The target is a bacterial Sel1 repeat family protein.

Target sequence: MKRQELPDYKEKQRILHLDRTDPAALSALGDRYLAAGRIADAVECFGRGNDADRLRAILARAEEEGDVQFFLQAVKALGREATGEEWNRLGEQALRRGRLTFARHAFEKSGNAEGLRLVHEAVRAIADGGGVS

Starting minibinder: SEEERERFREAVARLAEEARSLIEYVRSVARSAKEEGGEDPADAIGRNFSDDEKILLRDWVAAALQLARRARRRRRRR

Folding the sequences together gives this model.
């Protein structure tokens, strides 16, 4: 049912590649993708339309959730790289939420050795069946 | 035991939730590759993923394989 509200691939590419595509149309398409849970497609639309406000909103949400993948997609669309402080906050949020692969990578990027130690302990606890401690 | 089963189910759920964003991005890249000439999705991922994104995918796959090894051990023990 919901798939009828999204453009197919050819229509998406046509919209994205038009020289004079209205930024408002790109933002509207991005909103449709966002509502459908297609965040990667939404970021592409917002990036092409230079909708920095929508990209920053996605960035902030990804940081709160410790979702390193969506964070990287949003920050790239904004034309910059994640800072060491952002990597560290991503690691902390990811660890809090049990996103251990995200946390490990984020702490490696920030150089946070204590964070890496905590991730290692959490991975071991899961592998060993974990205790109350 | 029931505690071991619960911790295992929690691990699967956690890994699946973490994978949501990765899988969504893989689908986006793979769909574009298929529509543009049938490029192998693995090659498309290699072209389109940044170094950080490739590492995240590899780490996720490694975690999934570790979990699969636990499932095989549990099945063999019955």
């Amino acid at each position: 049912m919901k798939r009828q509200e999204l453009p197919d691939y050819k229509e998406k590419q046509r919209i994205l590649h038009l020289d004079r595509t209205d930024p408002a149309a790109l933002s509207a398409l991005g909103d449709r993708y966002l509502a459908a849970g297609r965040i990667a497609d939404a970021v592409e639309c917002f990036g092409r339309g230079n909708d920095a406000d929508r990209l920053r909103a996605i960035l902030a949400r990804a940081e709160e959730e410790g979702d390193v993948q969506f964070f990287l997609q949003a920050v790239k669309a904004l034309g910059r790289e994640a800072t060491g402080e952002e990597w560290n906050r991503l690691g902390e949020q990811a660890l809090r939420r049990g996103r251990l692969t995200f946390a490990r990578h984020a702490f490696e990027k920030s150089g946070n050795a204590e964070g890496l130690r905590l991730v290692h302990e959490a991975v071991r606890a899961i592998a060993d069946g974990g205790g109350v401690s | 035991s029931e505690e071991e089963r619960e911790r295992f189910r929690e691990a699967v759920a956690r890994l699946a939730e973490e994978a949501r964003s990765l899988i969504e991005y893989v689908r986006s890249v793979a769909r574009s590759a298929k529509e543009e000439g049938g490029e192998d999705p693995a090659d498309a991922i290699g072209r389109n993923f940044s170094d950080d994104e490739k590492i995240l995918l590899r780490d996720w796959v490694a975690a999934a394989l570790q979990l699969a090894r636990r499932a095989r051990r549990r099945r063999r023990r019955r």

All structures and binding effects described here are computed, and none has been measured.

The first design makes the swap W60I in helix 3 of the binder, where Trp60 only grazes target Thr101. Predicted engagement of the target intensifies, and this design becomes the reference. Ile60 rests against Thr101, and binder Arg20 no longer sits near the like charge of target Arg99. A compact, branched side chain probably fits beside the threonine better than a broad indole ring.

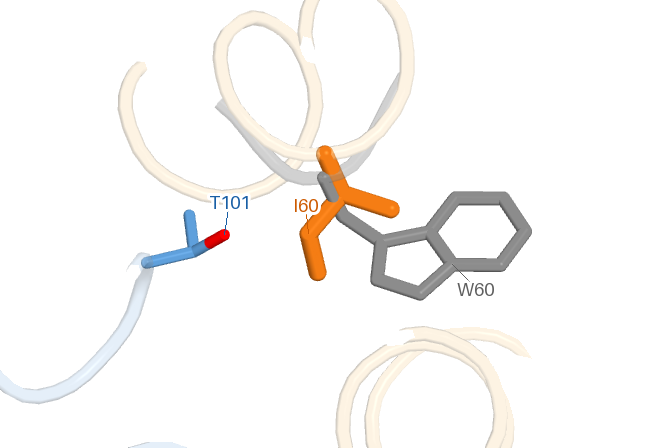
W60I beside target Thr101, with the old side chain in gray, the new one in orange and target residues in blue. In every panel, a dashed line is a polar contact in that particular model; the text counts only contacts that most of the models share.

Next comes E24R + I55L. Binder Glu24 lies against target Arg38 and Ala40 and hydrogen-bonds to the backbone of Ile39 and Ala40, while binder Ile55 touches target His105. The model places the pair below the reference. Leu55 keeps its contact, but Arg24 only skims target Gly37 and Phe70. The lost backbone bonds are the likelier cause, since arginine cannot accept hydrogen bonds as glutamate does, though neither swap is tested alone.

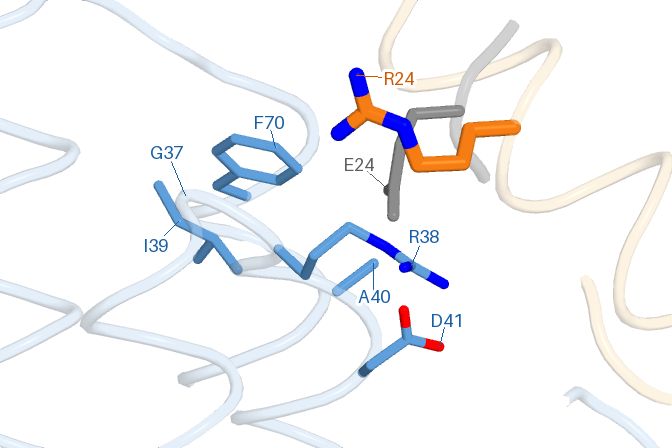
E24R among target Gly37, Arg38, Ile39, Ala40, Asp41 and Phe70.

In E4D + L56F, binder Glu4 starts at the fringe, near target Gly129, and binder Leu56 nestles among target Val68, Phe102 and His105. The swaps appear to impair predicted binding severely. The model cannot place this binder reliably, so its contacts are unknown. A rigid phenyl ring may be too large for the space leucine fills.

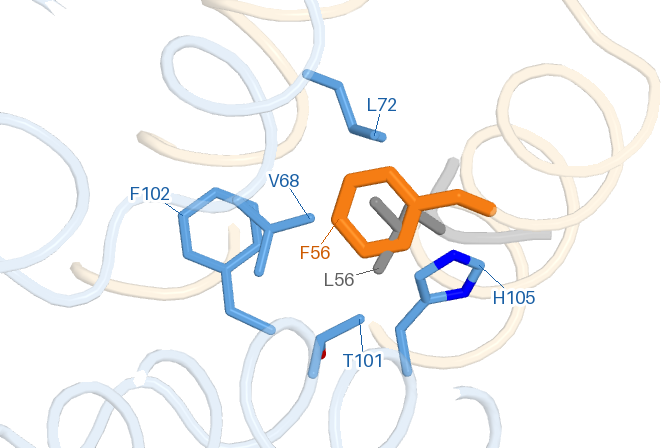
L56F with target Val68, Leu72, Thr101, Phe102 and His105.

E4D + L15M + E18L + E24R changes four residues of helix 1. Glu4 and Leu15 lightly touch target Gly129 and Thr101, respectively, and Glu24 bonds to the target backbone at Ile39 and Ala40. Glu18 hydrogen-bonds to the backbone of target Leu100, Thr101 and Phe102, and to the Thr101 side chain. Predicted binding is badly impaired, and no dependable arrangement emerges. Leucine cannot reproduce the bonds of Glu18, and removing two backbone anchors together plausibly explains much of the loss.

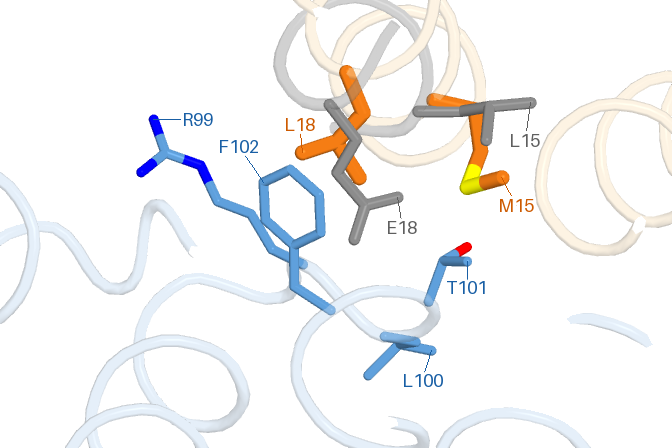
E18L and L15M near target Arg99, Leu100, Thr101 and Phe102, with the variant laid onto the earlier design's pose.

The design E24R + R31K + E35M + I60M replaces the Glu24 anchor, Arg31 and Glu35, which both touch target Tyr9, and Ile60 beside target Thr101. Per the model, it probably lowers affinity by a wide margin. Lys31 and Met35 still meet Tyr9, and Met60 reaches target Phe102 as well as Thr101, but Arg24 finds no lasting partner. Binder Glu17 loses its salt bridge to target Arg99, and binder Ser21 trades its hydrogen bond to target Asp67 for one to Gln69. Helix 1 seems to shift, at a cost the added contacts do not repay.

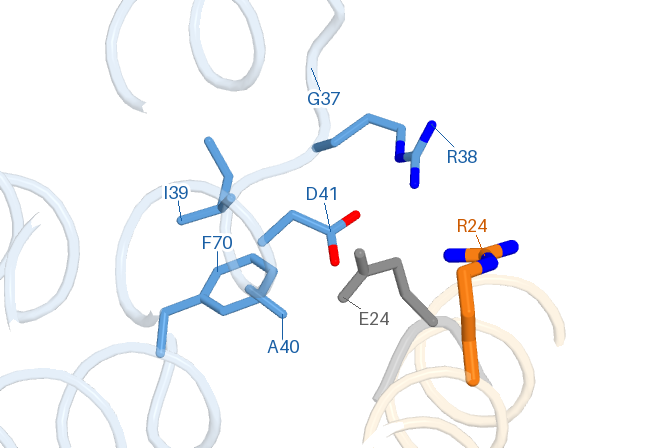
E24R with target Gly37, Arg38, Ile39, Ala40, Asp41 and Phe70.

A13E + S32D adds acids at two helix 1 positions that hold no persistent contact in the reference. Computed engagement strengthens, and both swaps are carried forward. Glu13 stays free of the target, while Asp32 leans on target Tyr9 and forms a salt bridge with Lys12. That charge pair is the likeliest source of the gain, despite the nearby target acids Asp41 and Glu44, but an indirect effect of Glu13 remains possible.

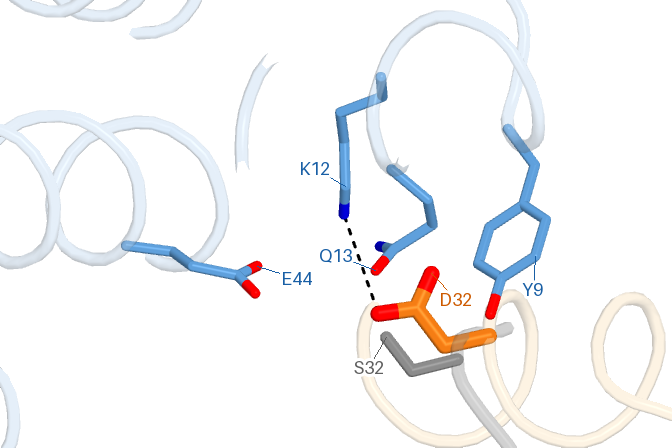
S32D beside target Tyr9, Lys12, Gln13 and Glu44.

With E4D + A11D + I55V + I60M, the outgoing binder residues touch target Gly129, Ile126, His105 and Thr101, in that order. The prediction puts this design far below the reference, with no trustworthy placement. Asp11 would set a charge against a nonpolar isoleucine, and Val55 has less reach toward the histidine, but the blame cannot be divided.

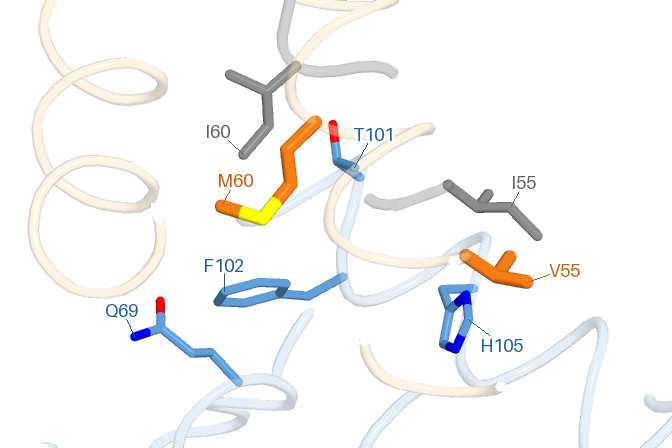
I60M and I55V near target Gln69, Thr101, Phe102 and His105.

A11V + R31K + I60E + R70P alters binder residues that meet target Ile126, Asp41 (through a salt bridge), Thr101 and Ala127, respectively. It appears to weaken modelled binding greatly, leaving the position of the binder uncertain. Proline is likely to disrupt helix 3, and Glu60 puts a charge where a nonpolar side chain has served well. Either could account for the drop.

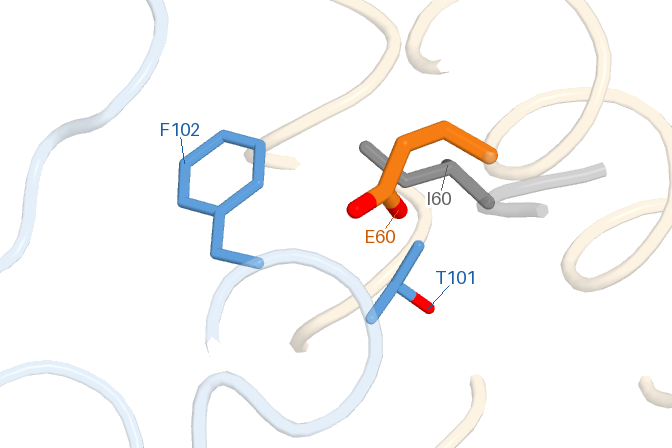
I60E next to target Thr101 and Phe102.

The next design is R14A + E24N + Y25T + R75A. Binder Arg14 touches target Gly98, and Glu24 now bonds to the target backbone only at Ile39. Tyr25 lies against target Ala40 and Gln73 and hydrogen-bonds to Lys76, while Arg75 has no regular partner. Predicted binding is improved, and all four swaps enter the reference.

Asn24 hydrogen-bonds to the backbone of target Gly37, Ile39 and Ala40 and touches Phe70. Its amide can both donate and accept hydrogen bonds, which may suit this stretch of exposed backbone. Thr25 bonds to target Gln69, Ala14 meets target Gly98 and Arg99, and binder Glu53 gains a bond to target Gln73. Ala75 remains out of contact. Smaller side chains may let helix 1 seat more snugly, though the credit belongs to the set.

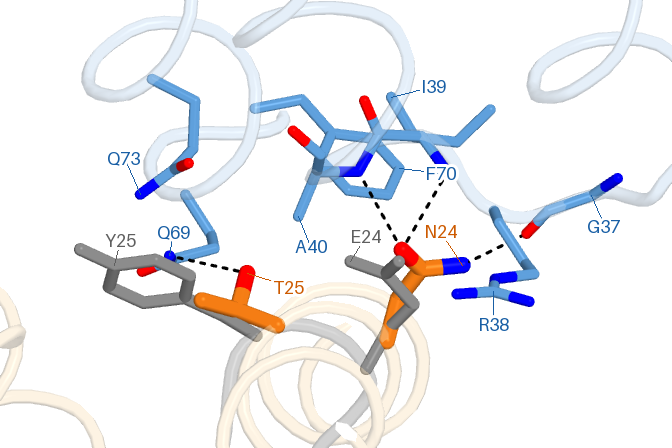
E24N and Y25T with target Gly37, Arg38, Ile39, Ala40, Gln69, Phe70 and Gln73.

Q66M replaces a helix 3 glutamine that makes no sustained contact with the target. Per the model, it probably leaves affinity about where it was, and the reference stands. Met66 settles on target Ile126 and Ala127, and binder Arg70 and Arg73 bond to the backbone of those residues, while binder Thr25 leaves target Ala40. Methionine suits this nonpolar patch chemically, yet the extra contacts bring no clear gain.

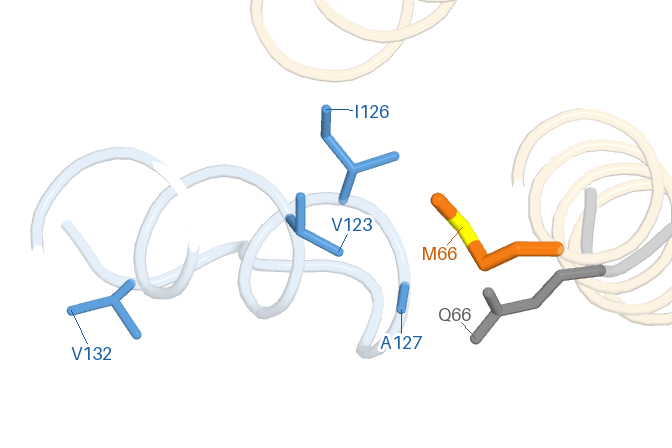
Q66M near target Val123, Ile126, Ala127 and Val132.

In E36L + N48Y + Q66H + R74Y, binder Glu36 begins with a hydrogen bond to target Tyr9. Asn48 and Arg74 just brush target Lys76 and Gly130, respectively, and Gln66 has no partner. Modelled engagement wanes sharply. Leu36 touches Tyr9 without the bond, Tyr48 bonds to target Gln73, His66 stays unengaged and Tyr74 grazes target Gly129. These modest changes do not explain so large a fall.

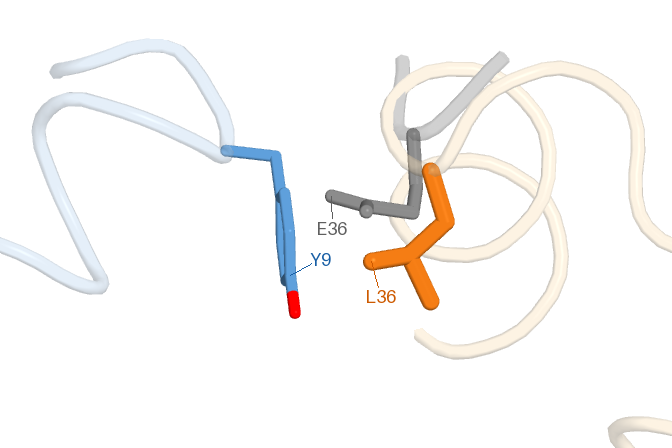
E36L beside target Tyr9.

S21D + L22P + N24H + R31Q acts on the middle of helix 1. Ser21 hydrogen-bonds to target Asp67, Leu22 touches target Gln69, Asn24 holds the target backbone around Ile39, and Arg31 pairs with target Asp41. The model ranks the design well below the reference and cannot settle on how it sits. There are several plausible reasons: Asp21 would face another acid, Pro22 would strain the helix, and His24 may not match the bonding geometry of asparagine.

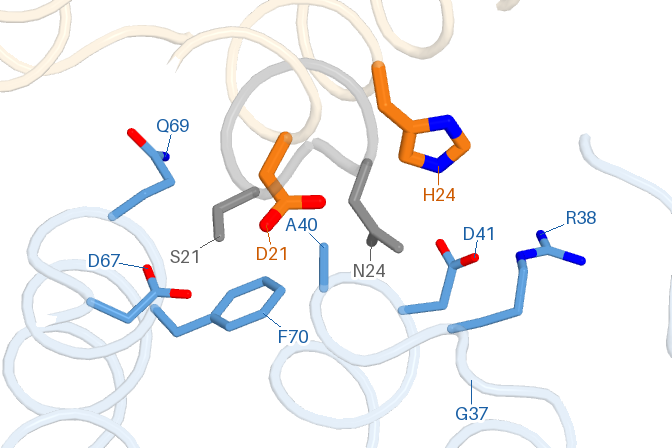
S21D and N24H among target Gly37, Arg38, Ala40, Asp41, Asp67, Gln69 and Phe70.

E3A + V26I + Q66M + R77E changes four binder residues, none in regular contact with the target. The combination appears to improve predicted binding and becomes the reference. Met66 again lies on target Ile126 and Ala127, with the same backbone bonds from binder Arg70 and Arg73, and binder Leu22 now reaches target Phe102. Ala3, Ile26 and Glu77 stay off the target. Since Q66M alone is roughly neutral, the gain seems to need at least one of these, perhaps through the binder's own packing or charge balance.

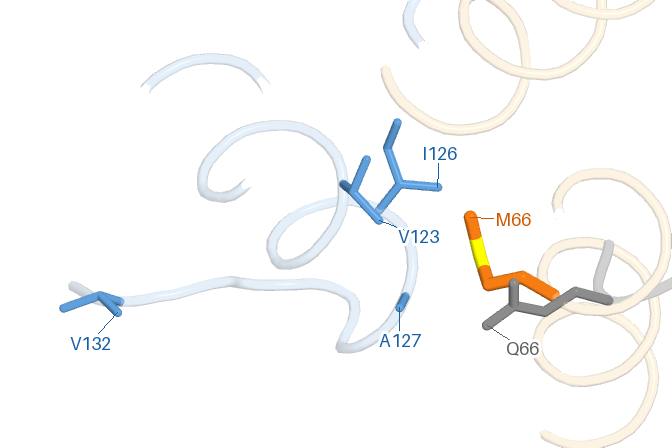
Q66M with target Val123, Ile126, Ala127 and Val132.

For R7Y + E35Y + N48H + R70K, binder Arg7 and Asn48 begin in glancing contact with target Gly130 and Lys76, respectively. Glu35 touches target Tyr9, and Arg70 bonds to the backbone of target Ile126 while resting on Ala127. Computed binding is heavily impaired. Tyr7 lies on Gly130, His48 stays marginal, Tyr35 exchanges Tyr9 for target Lys10 and Gln13, and Lys70 bonds to the Ala127 backbone instead. Giving up established contacts at both ends of the site may matter, but the size of the loss is not evident from them.

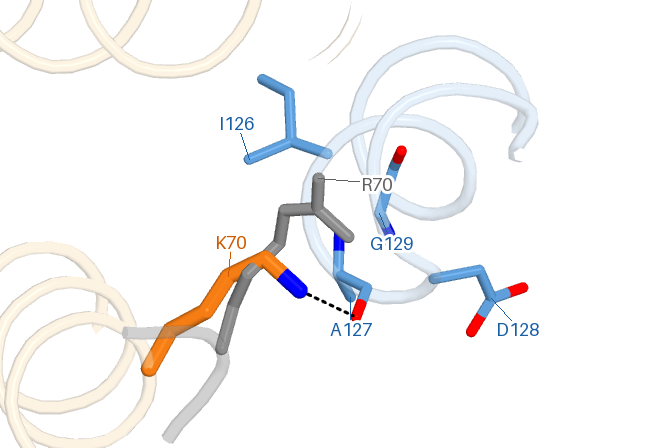
R70K near target Ile126, Ala127, Asp128 and Gly129.

I60H swaps only the binder isoleucine that rests on target Thr101. Per the model, it probably lowers affinity. His60 hardly reaches the threonine, and despite some new contacts elsewhere, binder Ala14 and Leu22 lose target Arg99 and Phe102, respectively. Together with the Trp60 comparison, this suggests that flat rings fit here less well than a branched aliphatic group.

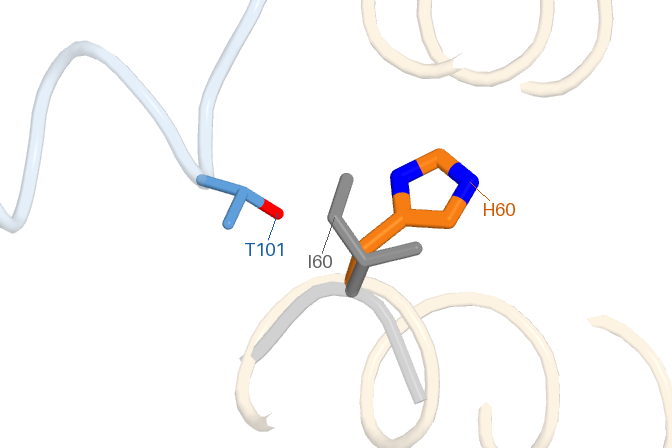
I60H beside target Thr101.

S21E + L56Q replaces binder Ser21, bonded to target Asp67, and binder Leu56, set among target Val68, Phe102 and His105. Predicted engagement falls steeply, and the model offers no reliable complex. Glu21 would bring a negative charge toward Asp67, and Gln56 would place a polar amide in a largely nonpolar pocket. Each is a reasonable suspect.

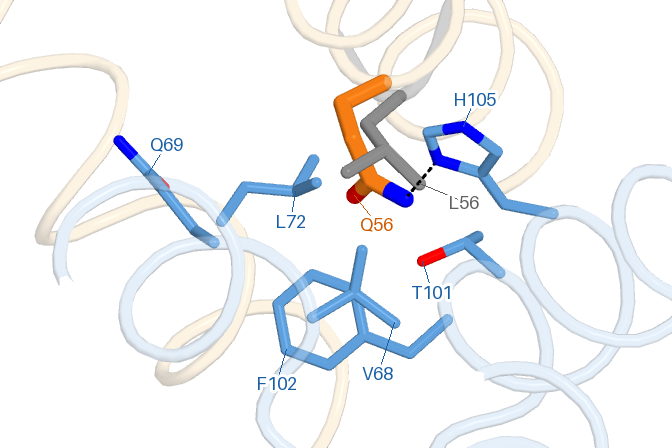
L56Q with target Val68, Gln69, Leu72, Thr101, Phe102 and His105.

In A63S + R78S, binder Ala63 is in faint contact with target Thr101, and the terminal Arg78 has no partner. The model places the pair about level with the reference, which is retained. Ser63 hydrogen-bonds to Thr101, Ser78 stays free, and binder Leu22 loses target Phe102. The new bond may simply replace one to water.

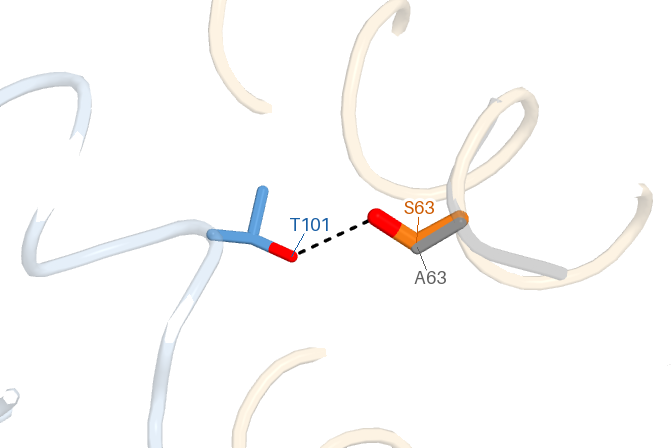
A63S next to target Thr101.

K34R + E36R changes binder Lys34, which is clear of the target, and Glu36, which hydrogen-bonds to target Tyr9. It appears to have little effect on predicted binding and is not carried forward. Arg34 makes no contact, and Arg36 only skims target Tyr9 and Gln13. The Glu36 bond therefore looks dispensable, which cautions against blaming its loss for the poor showing of the design containing E36L.

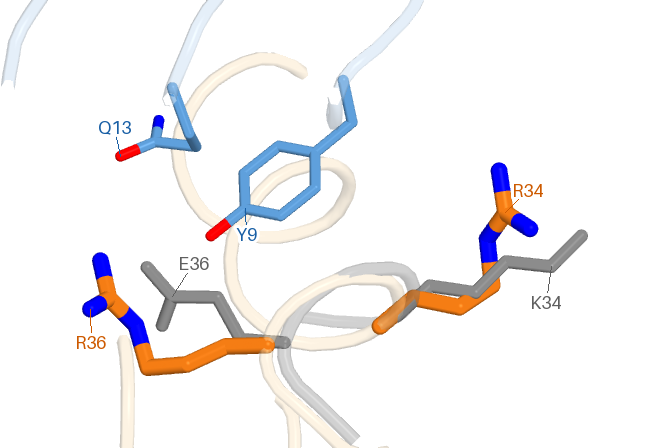
E36R and K34R near target Tyr9 and Gln13.

The best design overall carries E3A + A13E + R14A + E24N + Y25T + V26I + S32D + W60I + Q66M + R75A + R77E. It is predicted to bind far better than the starting minibinder, with a confidently modelled interface.

Final sequence: SEAERERFREAVEALAEEARSLINTIRSVARDAKEEGGEDPADAIGRNFSDDEKILLRDIVAAALMLARRARRRARER

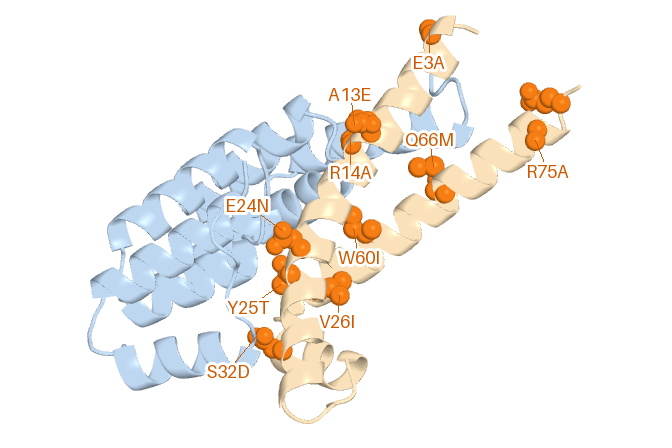
The whole final complex, with the target in pale blue, the binder in pale orange and side chains that differ from the start as orange spheres.

The predictions favor a binder whose helix 1 holds exposed target backbone, with Glu18 at Leu100, Thr101 and Phe102, and Asn24 at Gly37, Ile39 and Ala40. They also favor small hydroxyl side chains along that helix, with Ser21, Thr25 and Ser28 bonding to target Asp67, Gln69 and Asp41, respectively. Binder acids meet the target's bases: Glu17 with Arg99, Asp32 with Lys12, Asp52 with Lys109 and Asp59 with Arg104.

On helix 3, the favored side chains are medium-sized and aliphatic, with Ile55, Leu56 and Ile60 covering the target surface formed by Val68, Thr101, Phe102 and His105. Met66, Arg70 and Arg73 extend the interface to target Ile126 and Ala127, although those contacts alone bring no clear predicted gain.

The computed results argue most directly against tryptophan or histidine at binder position 60. With less certainty, because the swaps come in groups, they disfavor arginine at 24, leucine at 18, acids at 21, aromatic or polar replacements for Leu56, and proline within either binding helix.